# Reshaping a nanobody interface against an HxlR-family regulator

The target is a transcriptional regulator of the HxlR family from Pseudomonadota, and the binder is a 113-residue nanobody (VHH).

Target sequence: MRDLTVEPRVYGNDCDGCEGPETTDILRFQRTIRAITGKWKIEIVCTLIQGPTRFGALRRTLPGVTKHMLTEQLRDLEANGIVIRKAYPELPQRVEYELSQAGIDLLPTFRAMLEWSRKYDGLLVAR

Starting nanobody: QVQLQESGGGLVQPGGSLRLSCAASGTDIALDFMGWYRQAPGKERELVASIILLDILNYAESVEGRFTISRDNVKNTLYLQMNSLKPEDTAMYYCRDLFYQSWGQGTQVTVSS

Computed backbone of the complex, before any changes:
């Protein structure tokens, strides 16, 4: 293509030469993967599937997690809209975490990955 | 599509025992996160017990030590063994597949003298 005419765009996502939905879908997929990968994030999400859970209960369910690490991972999941933090006005303050609707909508994807892992368990590692 | 069928509810005296069953079809519960919930009249549905991640078991504080969740992967069936039953345990009990957010129809447990 030798035509160099490019129409300008006037909204905040201006992108000369941006590819269509295929490029956008790749970036969405990468963002989704990053939002749930990392130490403890899958374990936290899977624990919260049962319902609202206090920080101490999360910590007991996740052997080896430090308070600092759990706080940081929960903050990341909250910032990405996967987890909701609820604080109640009690003494001492009661804080619970739960999945957002976006977090709940990831559950079929986790199930599919688990099914895949079971199907190909012989390839991954003998114990 | 996932289908869940509860059974084993009934009338029992305080201190008695019941075992609830939840037969599942349309999924292999060996991979699924599963839970038992209950709803007393006029109250919200609440978690009773769950199996998540590689046999991590969780219990509501009110039933800990008295109830035991388990499953038989060959029969594709989830169980709730309920011992030392109290009138406060009277409720409709529901099986739930947590990955699919699917509910059974419920089985009534009534604890009364």

Residues are numbered sequentially along each chain, not by an antibody scheme. All structures here are models, and every verdict on binding is a prediction drawn from the modelled interface rather than a measurement.

The site was largely helical. On one side, target C46, T47, I49 and Q50 met the nanobody's CDR2, parts of CDR1 and CDR3, and some framework residues, with target T61 nearby. On the other, target I104, L107, F110 and L114 offered nonpolar surface to CDR3, while target R111 and R118 faced CDR1. Each design was made from the best one so far, the incumbent, and compared with it. All swaps were in the binder.

## Design 1: D32S

D32S replaced a CDR1 aspartate that formed a salt bridge with target R111. The modelled interface held level, and the starting design remained the incumbent.

S32 found no lasting partner. Binder T27 and L31 also lost hold of R111, and binder F99 left target I49, while binder N58 gained a hydrogen bond to target T61. The salt bridge was apparently dispensable in this setting.

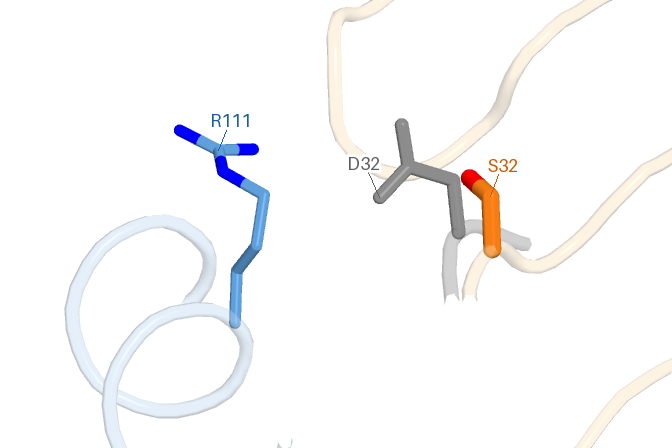
D32S beside target R111, with the old side chain in gray, the new one in orange and target residues in blue. These views use one predicted model apiece and draw its polar contacts as dashes; a bond that most other predictions lack is treated as absent in the text.

## Design 2: F99Y

F99Y added a hydroxyl to a CDR3 ring that lay against target I49, L107, F110, R111 and L114. The modelled interface was essentially unchanged, so the swap was left behind.

Y99 rested on target L107, P108 and R111, away from much of the nonpolar patch. CDR2 picked up contacts with target E43, C46 and L114, which may have compensated.

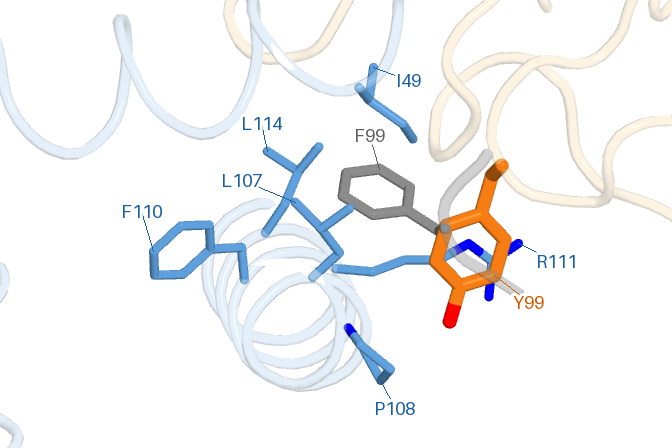
F99Y with target I49, L107, P108, F110, R111 and L114.

## Design 3: F99S

F99S removed the same ring altogether, putting a small polar side chain at that nonpolar patch. Again the modelled interface neither improved nor deteriorated, and F99 stayed.

S99 only grazed target L107, P108 and R111. The backbones of binder D28 and A30 gained hydrogen bonds to target R111 and R118, respectively, perhaps offsetting the loss. A residue with many neighbors is not necessarily essential.

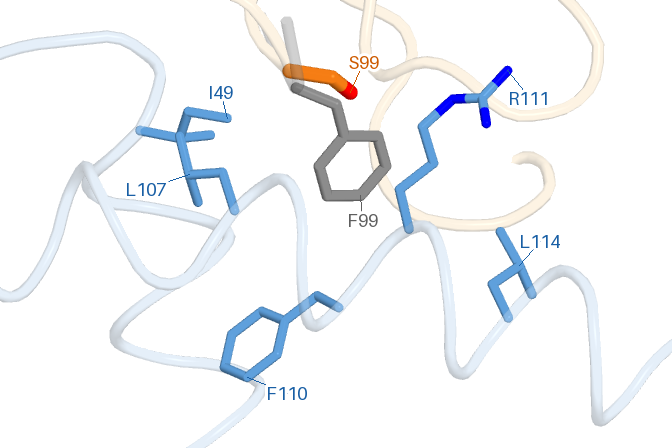
F99S with target I49, L107, F110, R111 and L114.

## Design 4: L98F

L98F enlarged a CDR3 leucine that sat against target I49 and Q50. This made no real difference to the modelled interface, and the incumbent stood.

F98 touched the same residues. There seemed to be room for a ring, but no new partner for it to reach.

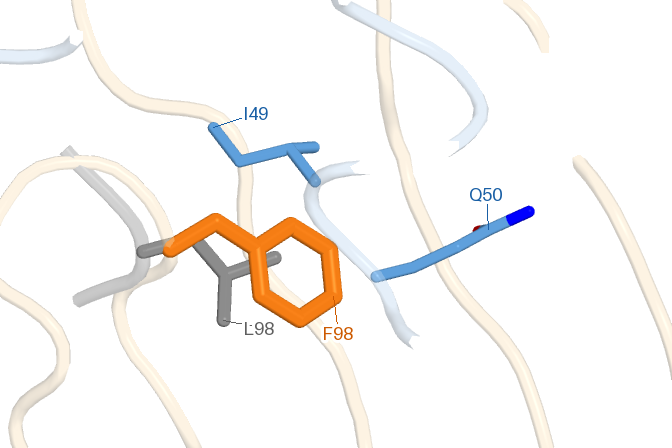
L98F beside target I49 and Q50.

## Design 5: D28E

D28E lengthened an acidic CDR1 side chain that only brushed target R111. The modelled interface came out about even, and the swap was dropped.

Despite its longer reach, E28 made no persistent contact. Binder L31 slipped off R111, and binder N58 settled against target T61. An acid near an arginine does not guarantee a salt bridge.

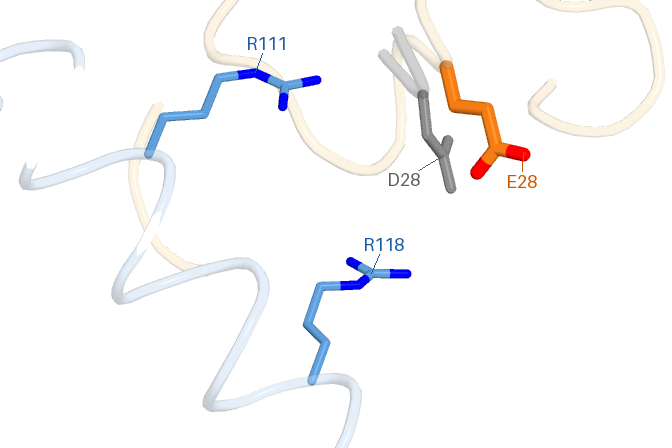
D28E with target R111 and R118.

## Design 6: N58D

N58D put a negative charge on a CDR2 residue that lay against target Q50 and hydrogen-bonded to it. The modelled interface stayed much as it was, leaving the starting design in place.

D58 had only glancing contact with target Q50 and T61. Binder I52 moved against Q50, and at target R118 a backbone hydrogen bond from binder A30 appeared as the L31 contact vanished. These changes may have balanced out.

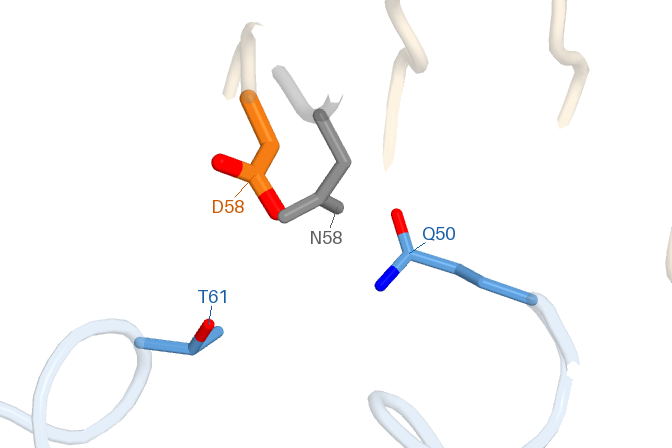
N58D near target Q50 and T61.

## Design 7: L31I

L31I moved the branch point of a CDR1 side chain that leaned on target R111 and R118. The modelled interface improved, and this design became the incumbent.

I31 kept both contacts and added target L114 and E115. Arginine and glutamate have hydrocarbon stems beneath their charged tips, and isoleucine probably fitted that surface more closely.

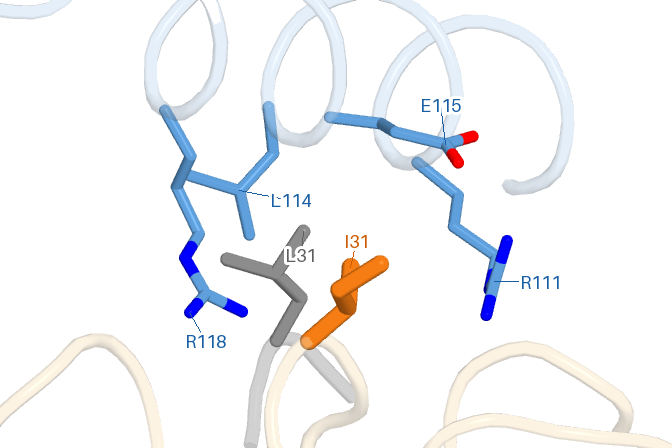
L31I with target R111, L114, E115 and R118.

## Design 8: I56R

I56R replaced a CDR2 isoleucine that had no stable target contact in the incumbent. The swap improved the modelled interface and was carried forward with L31I.

R56 hydrogen-bonded to the backbone of target T61. A long, flexible hydrogen-bond donor likely suited this edge of the site better than a short nonpolar group.

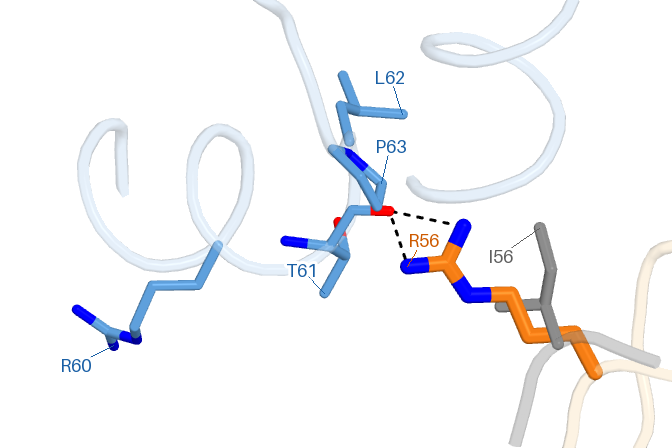
I56R near target R60, T61, L62 and P63.

## Design 9: I52L

I52L changed the branching of a CDR2 residue that now rested on target Q50. The modelled interface was comparable to the incumbent's, so I52 was retained.

L52 made only faint contact with target C46, T47, I49 and Q50. It seemed to be accommodated without gaining a firmer seat.

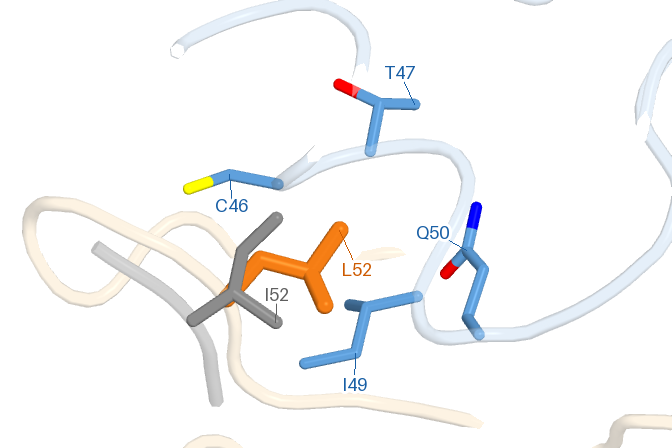
I52L with target C46, T47, I49 and Q50.

## Design 10: D32R

D32R reversed the charge of the aspartate that lay against target R111 and formed a salt bridge with it. The modelled interface deteriorated sharply, and the swap was rejected.

R32 sat close to the like charge of target R118. Binder T27 and I31 lost R111, and binder A30 lost its backbone bond to R118, although binder R56 gained contact with target P63. Since serine had been tolerated, repulsion and added bulk are likelier causes than the missing salt bridge alone.

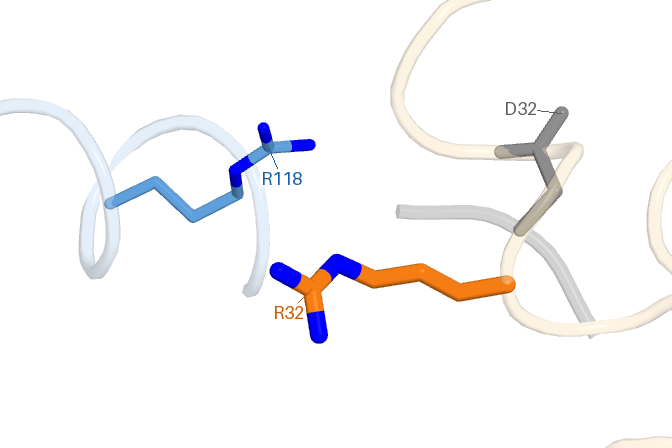
D32R near target R118, with the old binder laid onto the new pose.

## Design 11: F33L and I52L

F33L shrank a CDR1 residue touching target C46, I49 and L114, while I52L again altered the CDR2 residue on target Q50. Together they improved the modelled interface, and both joined the incumbent.

L33 kept C46 and I49 but not L114. L52 rested on target T47 and Q50, and binder R56 reached target P63. I52L alone had changed little, so F33L mattered either by itself or in partnership; it was never tried alone. Removing the ring may have let L52 settle against the helix.

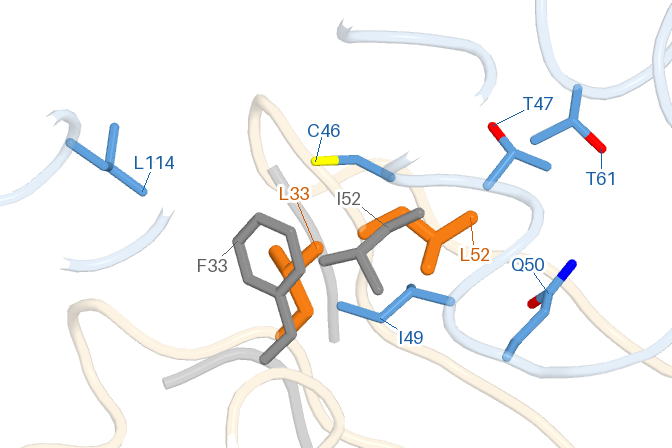
F33L and I52L with target C46, T47, I49, Q50, T61 and L114.

## Design 12: L98I

L98I moved the branch point of the CDR3 leucine lying on target I49 and Q50. A large deterioration of the modelled interface followed, and L98 stayed.

I98 held I49 but lost Q50. Binder Q101 lost its hydrogen bond to the I49 backbone and binder F99 left target F110, though binder L53 gained target L114. Leucine and phenylalanine, both of which reached Q50, branch farther from the backbone. Isoleucine's earlier branch may have shortened its reach and disturbed the loop.

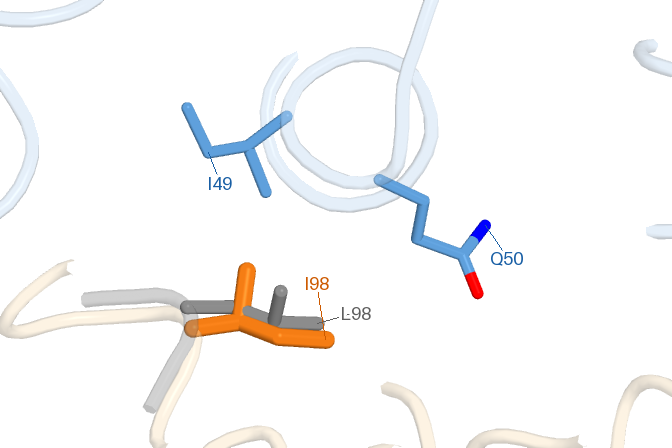
L98I beside target I49 and Q50.

## Design 13: D32N and L98F

D32N neutralized the aspartate paired with target R111, and L98F placed a ring where leucine met target I49 and Q50. The modelled interface deteriorated, so neither swap was kept.

N32 made a hydrogen bond to R111 in place of the salt bridge. F98 preserved the leucine's contacts, but binder Q101 lost its bond to the I49 backbone. Both D32S and L98F had been tolerated in the starting design, so the cost cannot be assigned to either position.

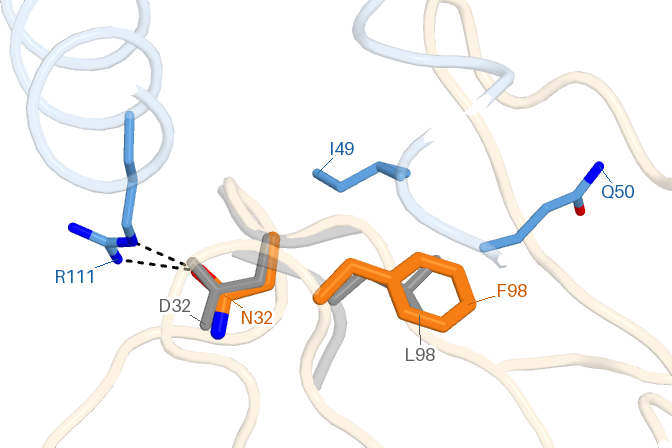
D32N and L98F with target I49, Q50 and R111.

## Design 14: L52F

L52F enlarged the CDR2 leucine seated on target T47 and Q50. The modelled interface deteriorated markedly, and the incumbent survived.

F52 lay against target C46 and L114 instead. Binder L33 lost target I49, L53 lost C46 and R56 lost P63, while binder I31 gained target R118 and F99 gained C46. The ring was probably too bulky for the place that isoleucine and leucine had occupied, and displaced its neighbors.

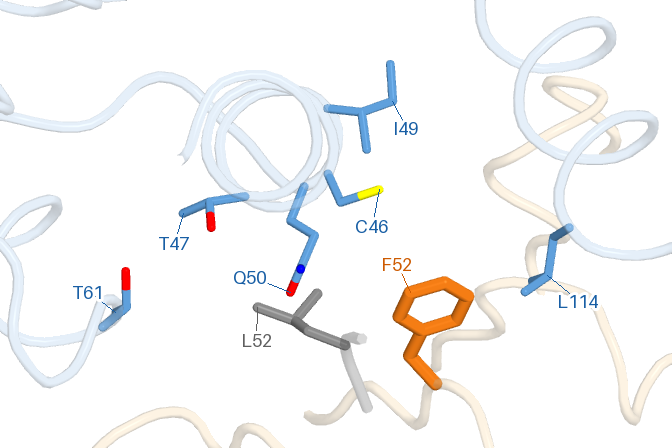
L52F with target C46, T47, I49, Q50, T61 and L114.

## Design 15: N58G and Y100S

N58G removed a CDR2 side chain hydrogen-bonded to target Q50. Y100S trimmed a CDR3 tyrosine that lay along target R111 and hydrogen-bonded to it. The modelled interface remained about level, and the pair was not adopted.

Neither new residue maintained a contact. Binder D32 fitted less closely against R111, and binder Q101 lost its bond to the target I49 backbone. The contacts do not explain why these losses cost so little.

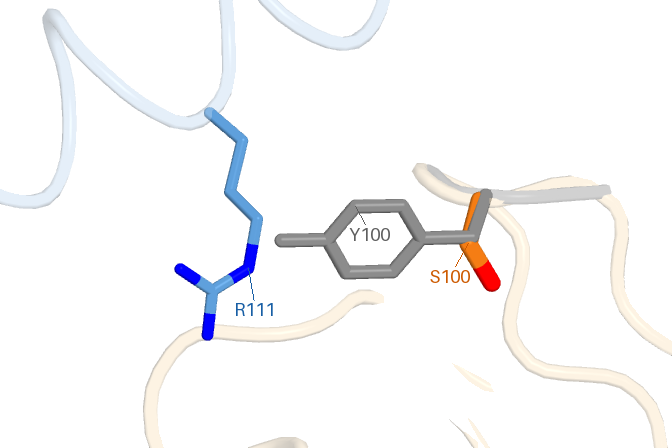
Y100S beside target R111.

## Design 16: I31R

I31R put a positive charge on the CDR1 residue that now rested against target R111 and E115. The modelled interface deteriorated severely, and I31 was retained.

R31 lay against target R118 and made a backbone hydrogen bond to it, but also brought like charges together. Binder T27 and A30 lost their hydrogen bonds to R111 and R118, and D32 loosened against R111, while F99 gained target C46. As with D32R, repulsion probably unsettled CDR1.

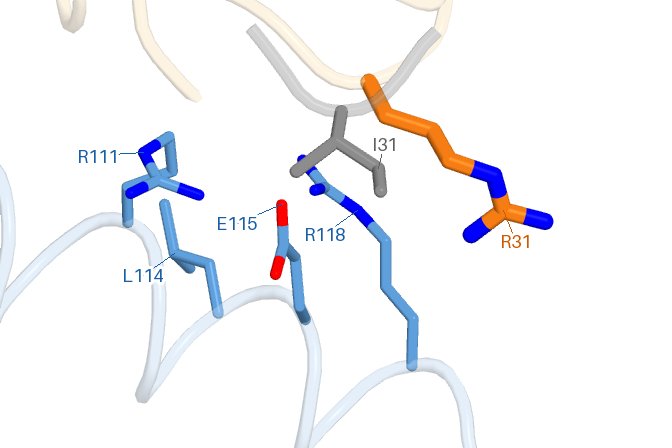
I31R with target R111, L114, E115 and R118.

## What this target wants from a binder

The best design overall was design 11, carrying L31I, F33L, I52L and I56R. Its modelled interface was confidently predicted and greatly improved over the start.

Final nanobody: QVQLQESGGGLVQPGGSLRLSCAASGTDIAIDLMGWYRQAPGKERELVASILLLDRLNYAESVEGRFTISRDNVKNTLYLQMNSLKPEDTAMYYCRDLFYQSWGQGTQVTVSS

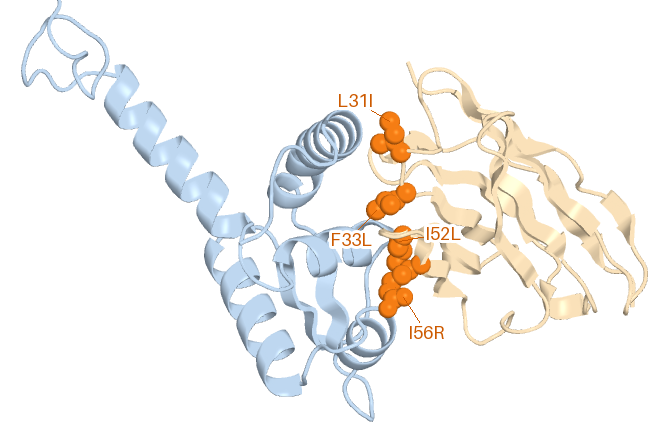
The final complex, with the target in pale blue, the binder in pale orange and the side chains that differ from the start as orange spheres.

Facing target R111, E115 and R118, the predictions favor a compact nonpolar residue at binder position 31, with isoleucine preferred to leucine. Aspartate at 32 supplies a salt bridge to R111, although serine was tolerated in the starting design. Arginine at either position was strongly disfavored.

Along target C46, T47, I49 and Q50, they favor medium-sized aliphatic side chains with the right branching: leucines at binder 33 and 52 together, and leucine at 98. Phenylalanine at 52 and isoleucine at 98 are the swaps to avoid. Near target T61 and P63, they favor arginine at binder 56, which can reach the edge of the site.

Binder positions 28, 58, 99 and 100 accepted the swaps tried with little predicted effect, even where contacts disappeared. The predictions favor a close fit at binder 31, 33, 52 and 98, a long polar side chain at 56, and no positive charge facing target R111 and R118.